# A minibinder against a helical site on a DUF7768 protein

The side of a helix is an awkward thing to bind. It curves away from an approaching protein, and its nonpolar side chains lie among polar groups that give up water at a cost. A binder has to cover the former while leaving the latter solvated or hydrogen-bonded. Our target, a DUF7768 domain-containing protein, poses this problem to a 67-residue minibinder.

Target sequence: MKPVIIESPFKASSKYSEEAHVEYAQRCMHDALLRGEAPYASHLLYTQPNVLDDSVPEERKLGIEAGFAWKHQAGVLTVFYTDCGWSQGMRMAHTYCIANNLPYEIRSLHA

Starting binder: QNRRPFTKEEFRSKARIALSVLDPDGSEESKAALDKMLDRIYKRLPPVGSIEQLKIMWTLYEEEMNQ

Predicted starting complex, target first:
Amino acid sequence: MKPVIIESPFKASSKYSEEAHVEYAQRCMHDALLRGEAPYASHLLYTQPNVLDDSVPEERKLGIEAGFAWKHQAGVLTVFYTDCGWSQGMRMAHTYCIANNLPYEIRSLHA
Amino acid sequence: QNRRPFTKEEFRSKARIALSVLDPDGSEESKAALDKMLDRIYKRLPPVGSIEQLKIMWTLYEEEMNQ
């Protein structure tokens, strides 16, 4: 089973609430599981109570950096789900993959 | 952390891909303008590694777009 890192928005935007983004991320994980992949979505885990507070800039930075570390795992693929557009966090993750020659794929649930 | 800096051609290629999320369907004219902008940005980069070059690229891109 191929491990994949799920990239999708978390922070509320003008179009979508945080709750809507969480629900979307859950659907992305479901899609990956049905493809026979083992998904990991750090933005659903690090934002749980008592883990990190995404509204505190230092803690948001720490969570992003911790998530990036997983992208170096051998055989892992980073997957960007773009139905809600590209958040700042997604752009940073994409740039990180490019700078480090890490494999990634762009997906849509509505393909 | 401190990877070697990109060459000019490496920087242009990587930066273009990073910025493509903003305008994936850009015209040939907007692509040519972007290449000229990236050449200007490359000349302004401090002596830093490739990861930091792309972080600074985003800052400089936003500066140019706000003009």

The site centres on the target's helical stretch from R91 to N100, with W86 and N101 in nearby loops. The binder meets it mainly through helix 1 (K14, I17, V21) and helix 3 (L54, W58), while R3 reaches in from a loop.

All structures here, and every gain or loss in binding, are computed predictions that no experiment has checked. Each mutant is compared with the parent sequence, meaning the best design so far.

## 1. V21A

Predicted affinity falls sharply with V21A. In the parent sequence, V21 on binder helix 1 rests against target W86, R91 and H94, whereas the mutant cannot be placed reliably on the target. Alanine lacks valine's branching methyl groups and probably leaves this patch underfilled. Valine stays.

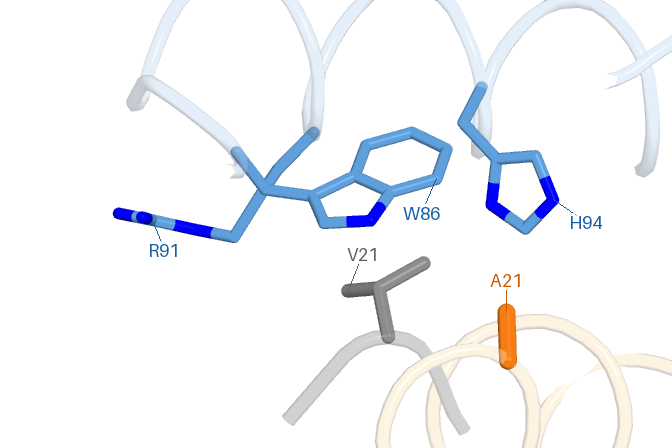
V21A, overlaid on the parent's pose beside target W86, R91 and H94, with the old side chain gray, the new one orange and target residues blue. Dashes in these pictures mark polar contacts in a single prediction; the text counts only contacts that most of the models share.

## 2. K14I

The K14I mutant ranks far worse and is set aside. K14, on binder helix 1, lies against target I98 and hydrogen-bonds to its backbone and to N101. With isoleucine, no dependable binding mode emerges. Lysine pairs a hydrocarbon stem with a polar tip, and isoleucine presumably fails to replace either its reach or its hydrogen bonds.

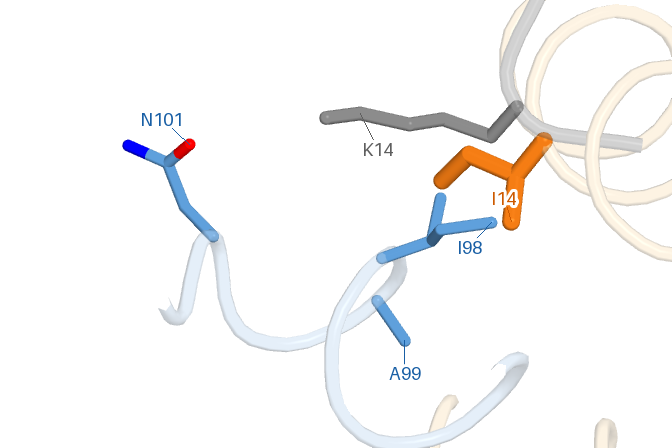
K14I with target I98, A99 and N101.

## 3. V21M

By the model, V21M is much less likely to bind. Valine's contacts with target W86, R91 and H94 give way to an uncertain complex. Methionine is also nonpolar, but longer and more flexible. Taken with the alanine result, this suggests that shape matters here as well as hydrophobicity. The parent sequence is unchanged.

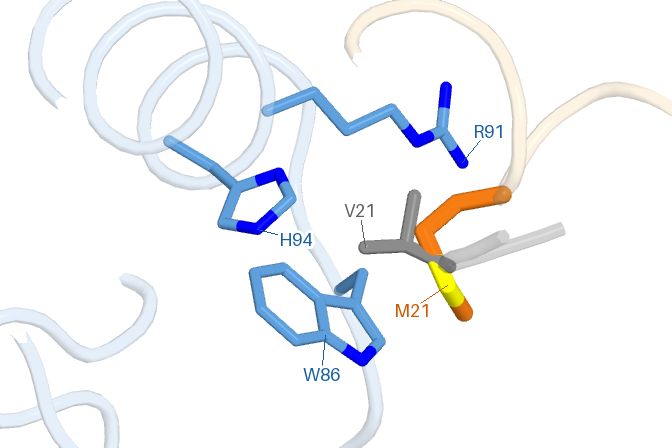
V21M with target W86, R91 and H94.

## 4. I51N

With I51N the modelled interface deteriorates severely, so isoleucine remains. I51, on binder helix 3, only grazes target A99 and N100, yet the mutant has no well-defined position on the target. Such light contacts hardly explain the loss. A polar amide may be poorly suited to a place where the two proteins need to exclude water.

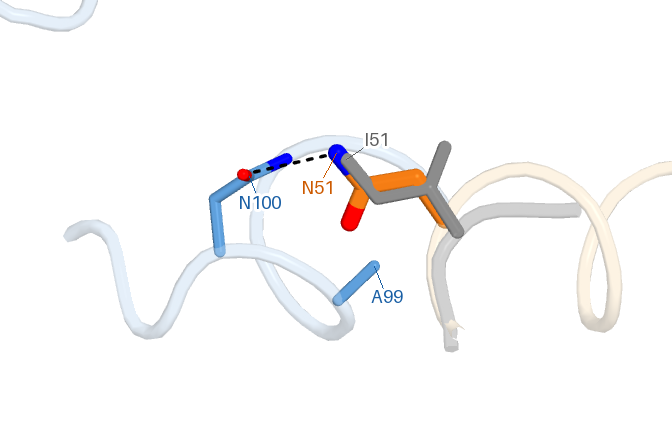
I51N beside target A99 and N100.

## 5. S50R

S50R leaves predicted affinity about the same and is not kept. S50, on binder helix 3, brushes target A99, while arginine finds no lasting partner. The hydrogen bond to target N100 passes from binder R3 to N2. A large charged side chain is probably tolerated here because it can point into solvent.

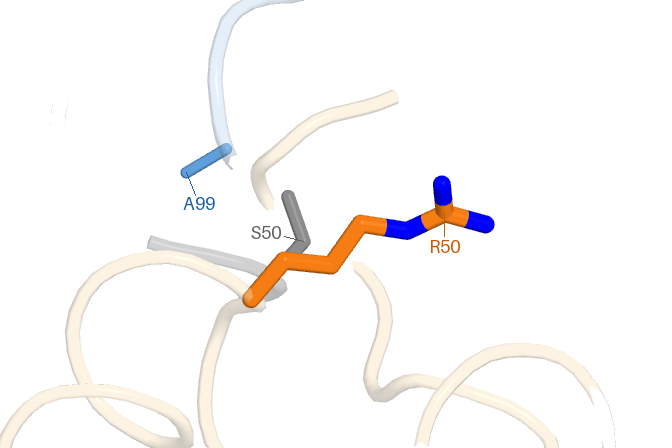
S50R beside target A99.

## 6. W58D

Predicted affinity decreases steeply with W58D. W58, on binder helix 3, leans on target R91 and hydrogen-bonds to T95, and the mutant's placement is unreliable. Aspartate might seem a natural partner for arginine, but it is short and has neither the indole's broad face nor its NH donor. Tryptophan is retained.

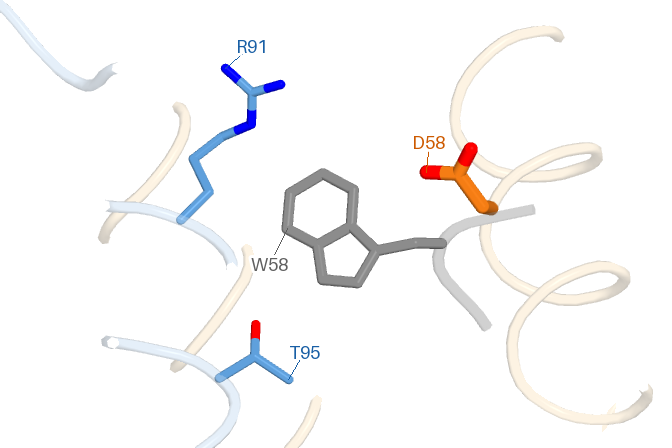
W58D, overlaid on the parent's pose, with target R91 and T95.

## 7. L22D

L22D ranks much worse and is dropped. L22, on binder helix 1, has only marginal contact with target R91, and the mutant yields no convincing complex. The lost contact seems too small to account for this. Aspartate favors helices less than leucine does and is costly to bury, so the damage may lie in the binder's own fold.

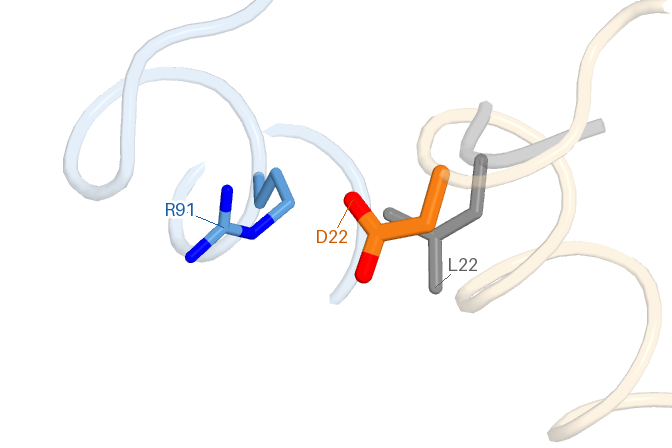
L22D beside target R91.

## 8. S50P

Predicted affinity rises sharply with S50P, and this mutant becomes the parent sequence. Proline, like serine, only brushes target A99. The changes are elsewhere: binder I51 now settles against target T95 and Y96, while binder R3 loses its hydrogen bond to target N100.

Proline restricts the backbone and is often comfortable near the beginning of a helix. It may hold helix 3 so that the neighbouring side chain meets the target more closely, something neither serine nor arginine would enforce.

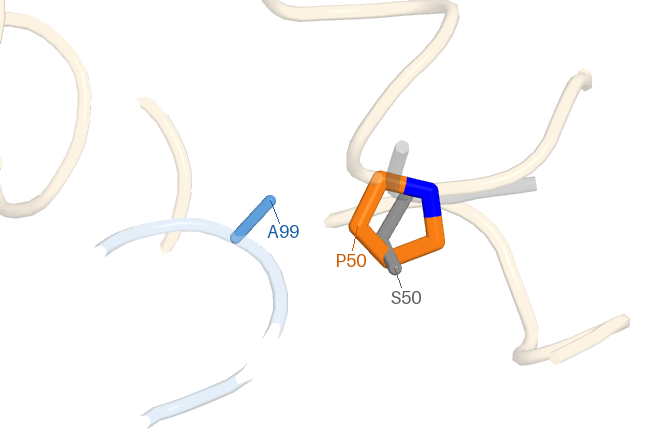
S50P beside target A99.

## 9. I17Y

The modelled interface deteriorates greatly with I17Y, which is rejected. I17, on binder helix 1, makes a nonpolar contact with target I98, but with tyrosine the binding mode becomes uncertain. One plausible reading is that a large, rigid ring does not fit well between the helices.

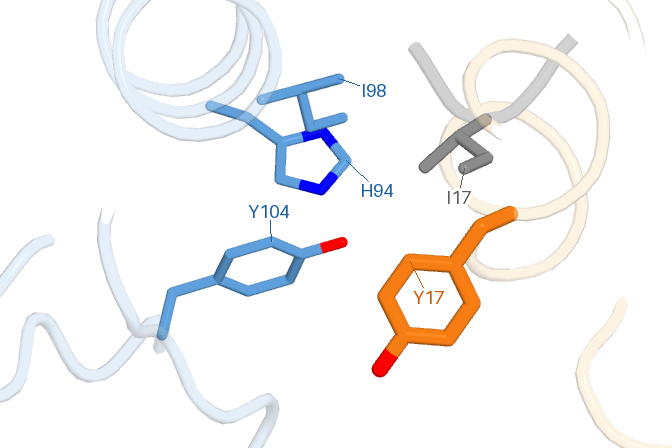
I17Y with target H94, I98 and Y104.

## 10. A18H

A18H makes the design far less likely to bind, by the model. A18, on binder helix 1, sits just within reach of target H94, T95 and I98, and the mutant cannot be positioned with confidence. Light contact need not mean spare room: alanine's small size probably lets the helices approach, where histidine would hold them apart. Alanine stays.

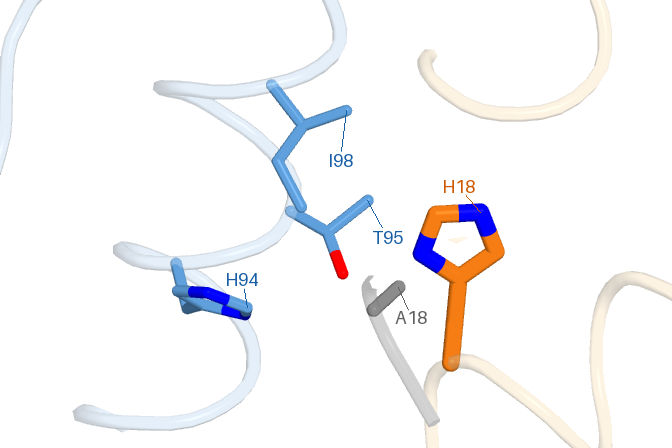
A18H with target H94, T95 and I98.

## 11. I17E

With I17E predicted affinity increases, and the substitution joins S50P in the parent sequence. Glutamate preserves the contact with target I98 and also reaches Y104, on a target strand, lying against it and forming a hydrogen bond. Binder P50 now sits more firmly on target A99.

Glutamate's methylene groups appear to take over isoleucine's nonpolar role, while its carboxylate can accept a hydrogen bond from a tyrosine hydroxyl.

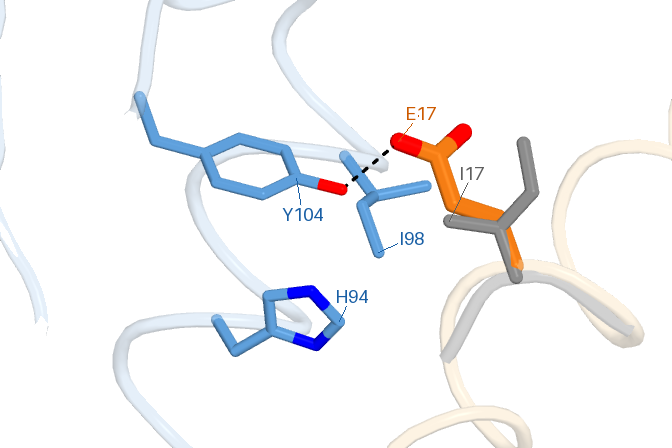
I17E with target H94, I98 and Y104.

## 12. M65A

M65A ranks about level with the parent sequence and is not carried forward. Neither methionine nor alanine at this position on binder helix 3 makes persistent contact with the target, which fits the lack of effect.

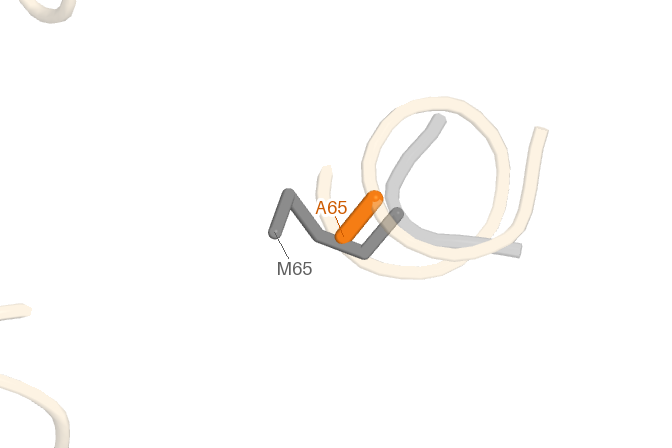
M65A, with no target residue near enough to be drawn.

## 13. E17H

Predicted affinity falls a long way with E17H, so glutamate remains. Histidine still touches target I98 and Y104 and still hydrogen-bonds to Y104. Binder K14 gains a hydrogen bond to the backbone of target I98, while binder P50 loses its close contact with target A99.

These contacts do not explain so large a drop. Since tyrosine also fared badly here, the position may disfavor rings, and the loss of negative charge could contribute too.

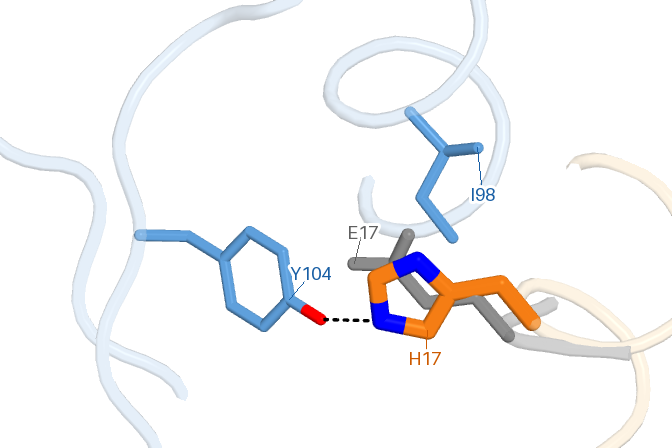
E17H with target I98 and Y104.

## 14. V21E

The V21E mutant ranks far worse and is discarded. Valine's fit against target W86, R91 and H94 is again replaced by an ill-defined complex. Any attraction to R91 apparently cannot pay for putting a longer, charged side chain in this spot. Smaller, longer and charged replacements have now all ranked well below valine.

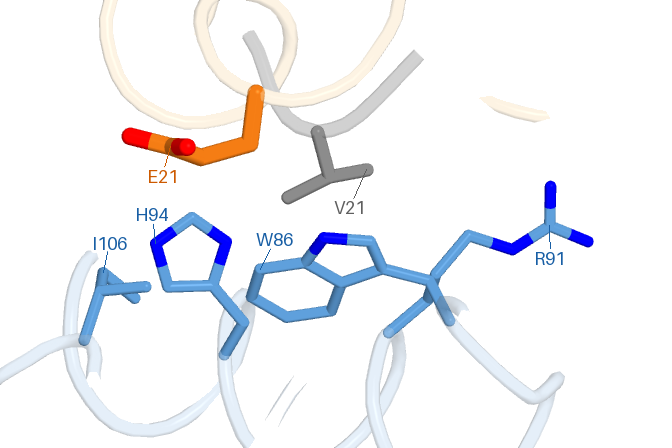
V21E with target W86, R91, H94 and I106.

## 15. I51F

The modelled interface improves with I51F, which enters the parent sequence alongside I17E and S50P. Binder I51 lies against target T95, Y96 and A99. Phenylalanine keeps these contacts and extends to target F68. The larger ring probably covers more of this partly aromatic surface and shields it from water.

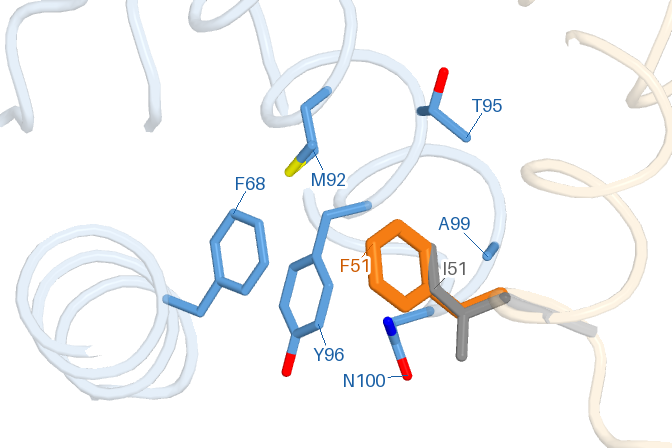
I51F with target F68, M92, T95, Y96, A99 and N100.

## 16. W58G

Predicted affinity decreases with W58G, and tryptophan stays. In this parent, W58 hydrogen-bonds to target T95, whereas glycine has no stable contact. Binder L54 gains contact with target I98, but binder V21 loses its hold on target R91 and H94. Tryptophan may therefore help seat helix 1 as well as supply its own hydrogen bond. The penalty is milder than for W58D, although the parents differ.

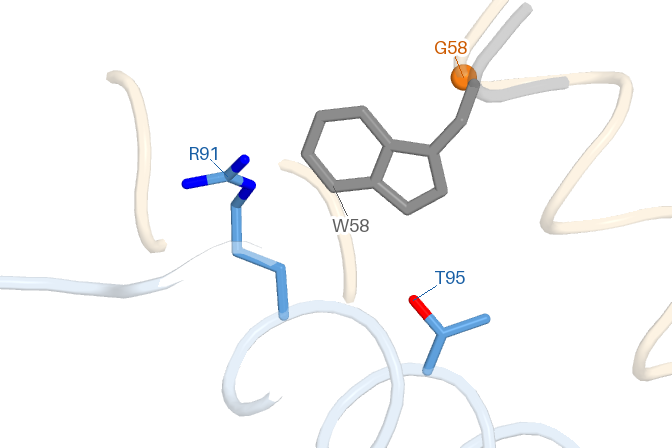
W58G with target R91 and T95.

## 17. F51S

By the model, F51S is less likely to bind, and phenylalanine is retained. Serine exchanges the ring's contacts with target F68, T95, Y96 and A99 for a hydrogen bond to N100, and binder P50 loosens from target A99. The new bond seems not to repay the lost nonpolar burial, in keeping with the result for asparagine here.

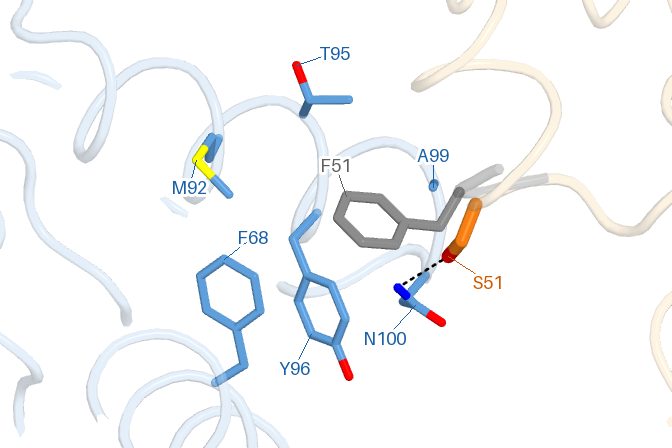
F51S with target F68, M92, T95, Y96, A99 and N100.

## What this target wants from a binder

The best design of the series carries I17E/S50P/I51F. It ranks far better than the starting binder, and its interface is predicted with confidence.

Final binder: QNRRPFTKEEFRSKAREALSVLDPDGSEESKAALDKMLDRIYKRLPPVGPFEQLKIMWTLYEEEMNQ

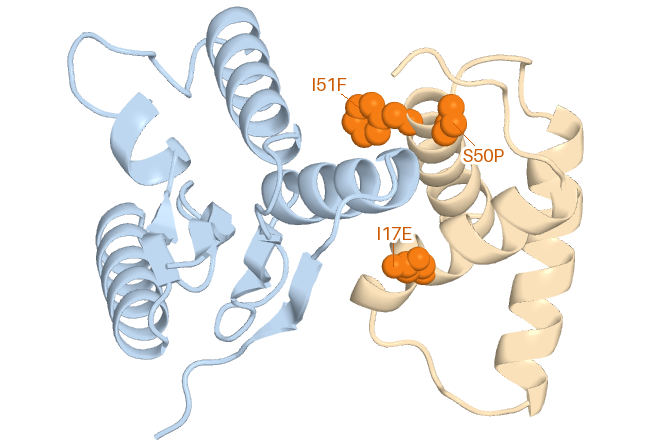
The whole final complex, with the target pale blue, the binder pale orange and side chains that differ from the start as orange spheres.

On binder helix 1, the predictions favor flexible side chains with polar tips at positions 14 and 17. K14 and E17 both lie against target I98 while hydrogen-bonding to N101 and Y104, respectively. Further along, they favor a small alanine at 18, a compact, branched valine at 21 against target W86, R91 and H94, and leucine over aspartate at 22.

On binder helix 3, they favor proline at 50 and a large nonpolar ring at 51, covering target F68, T95, Y96 and A99. Tryptophan is preferred at 58, where it hydrogen-bonds to target T95. Binder L54 rests on target T95 and A99, and binder R3 bonds to the backbone of A99, though neither was varied. The side chain at binder position 65 appears to matter little.

The predictions argue against rings at binder positions 17 and 18, small polar residues at 51, acidic residues at 21, 22 and 58, and giving up the lysine at 14, the valine at 21 or the indole at 58. Overall, they favor closely fitted nonpolar contact along the target helix, with hydrogen bonds that add to that contact without displacing it.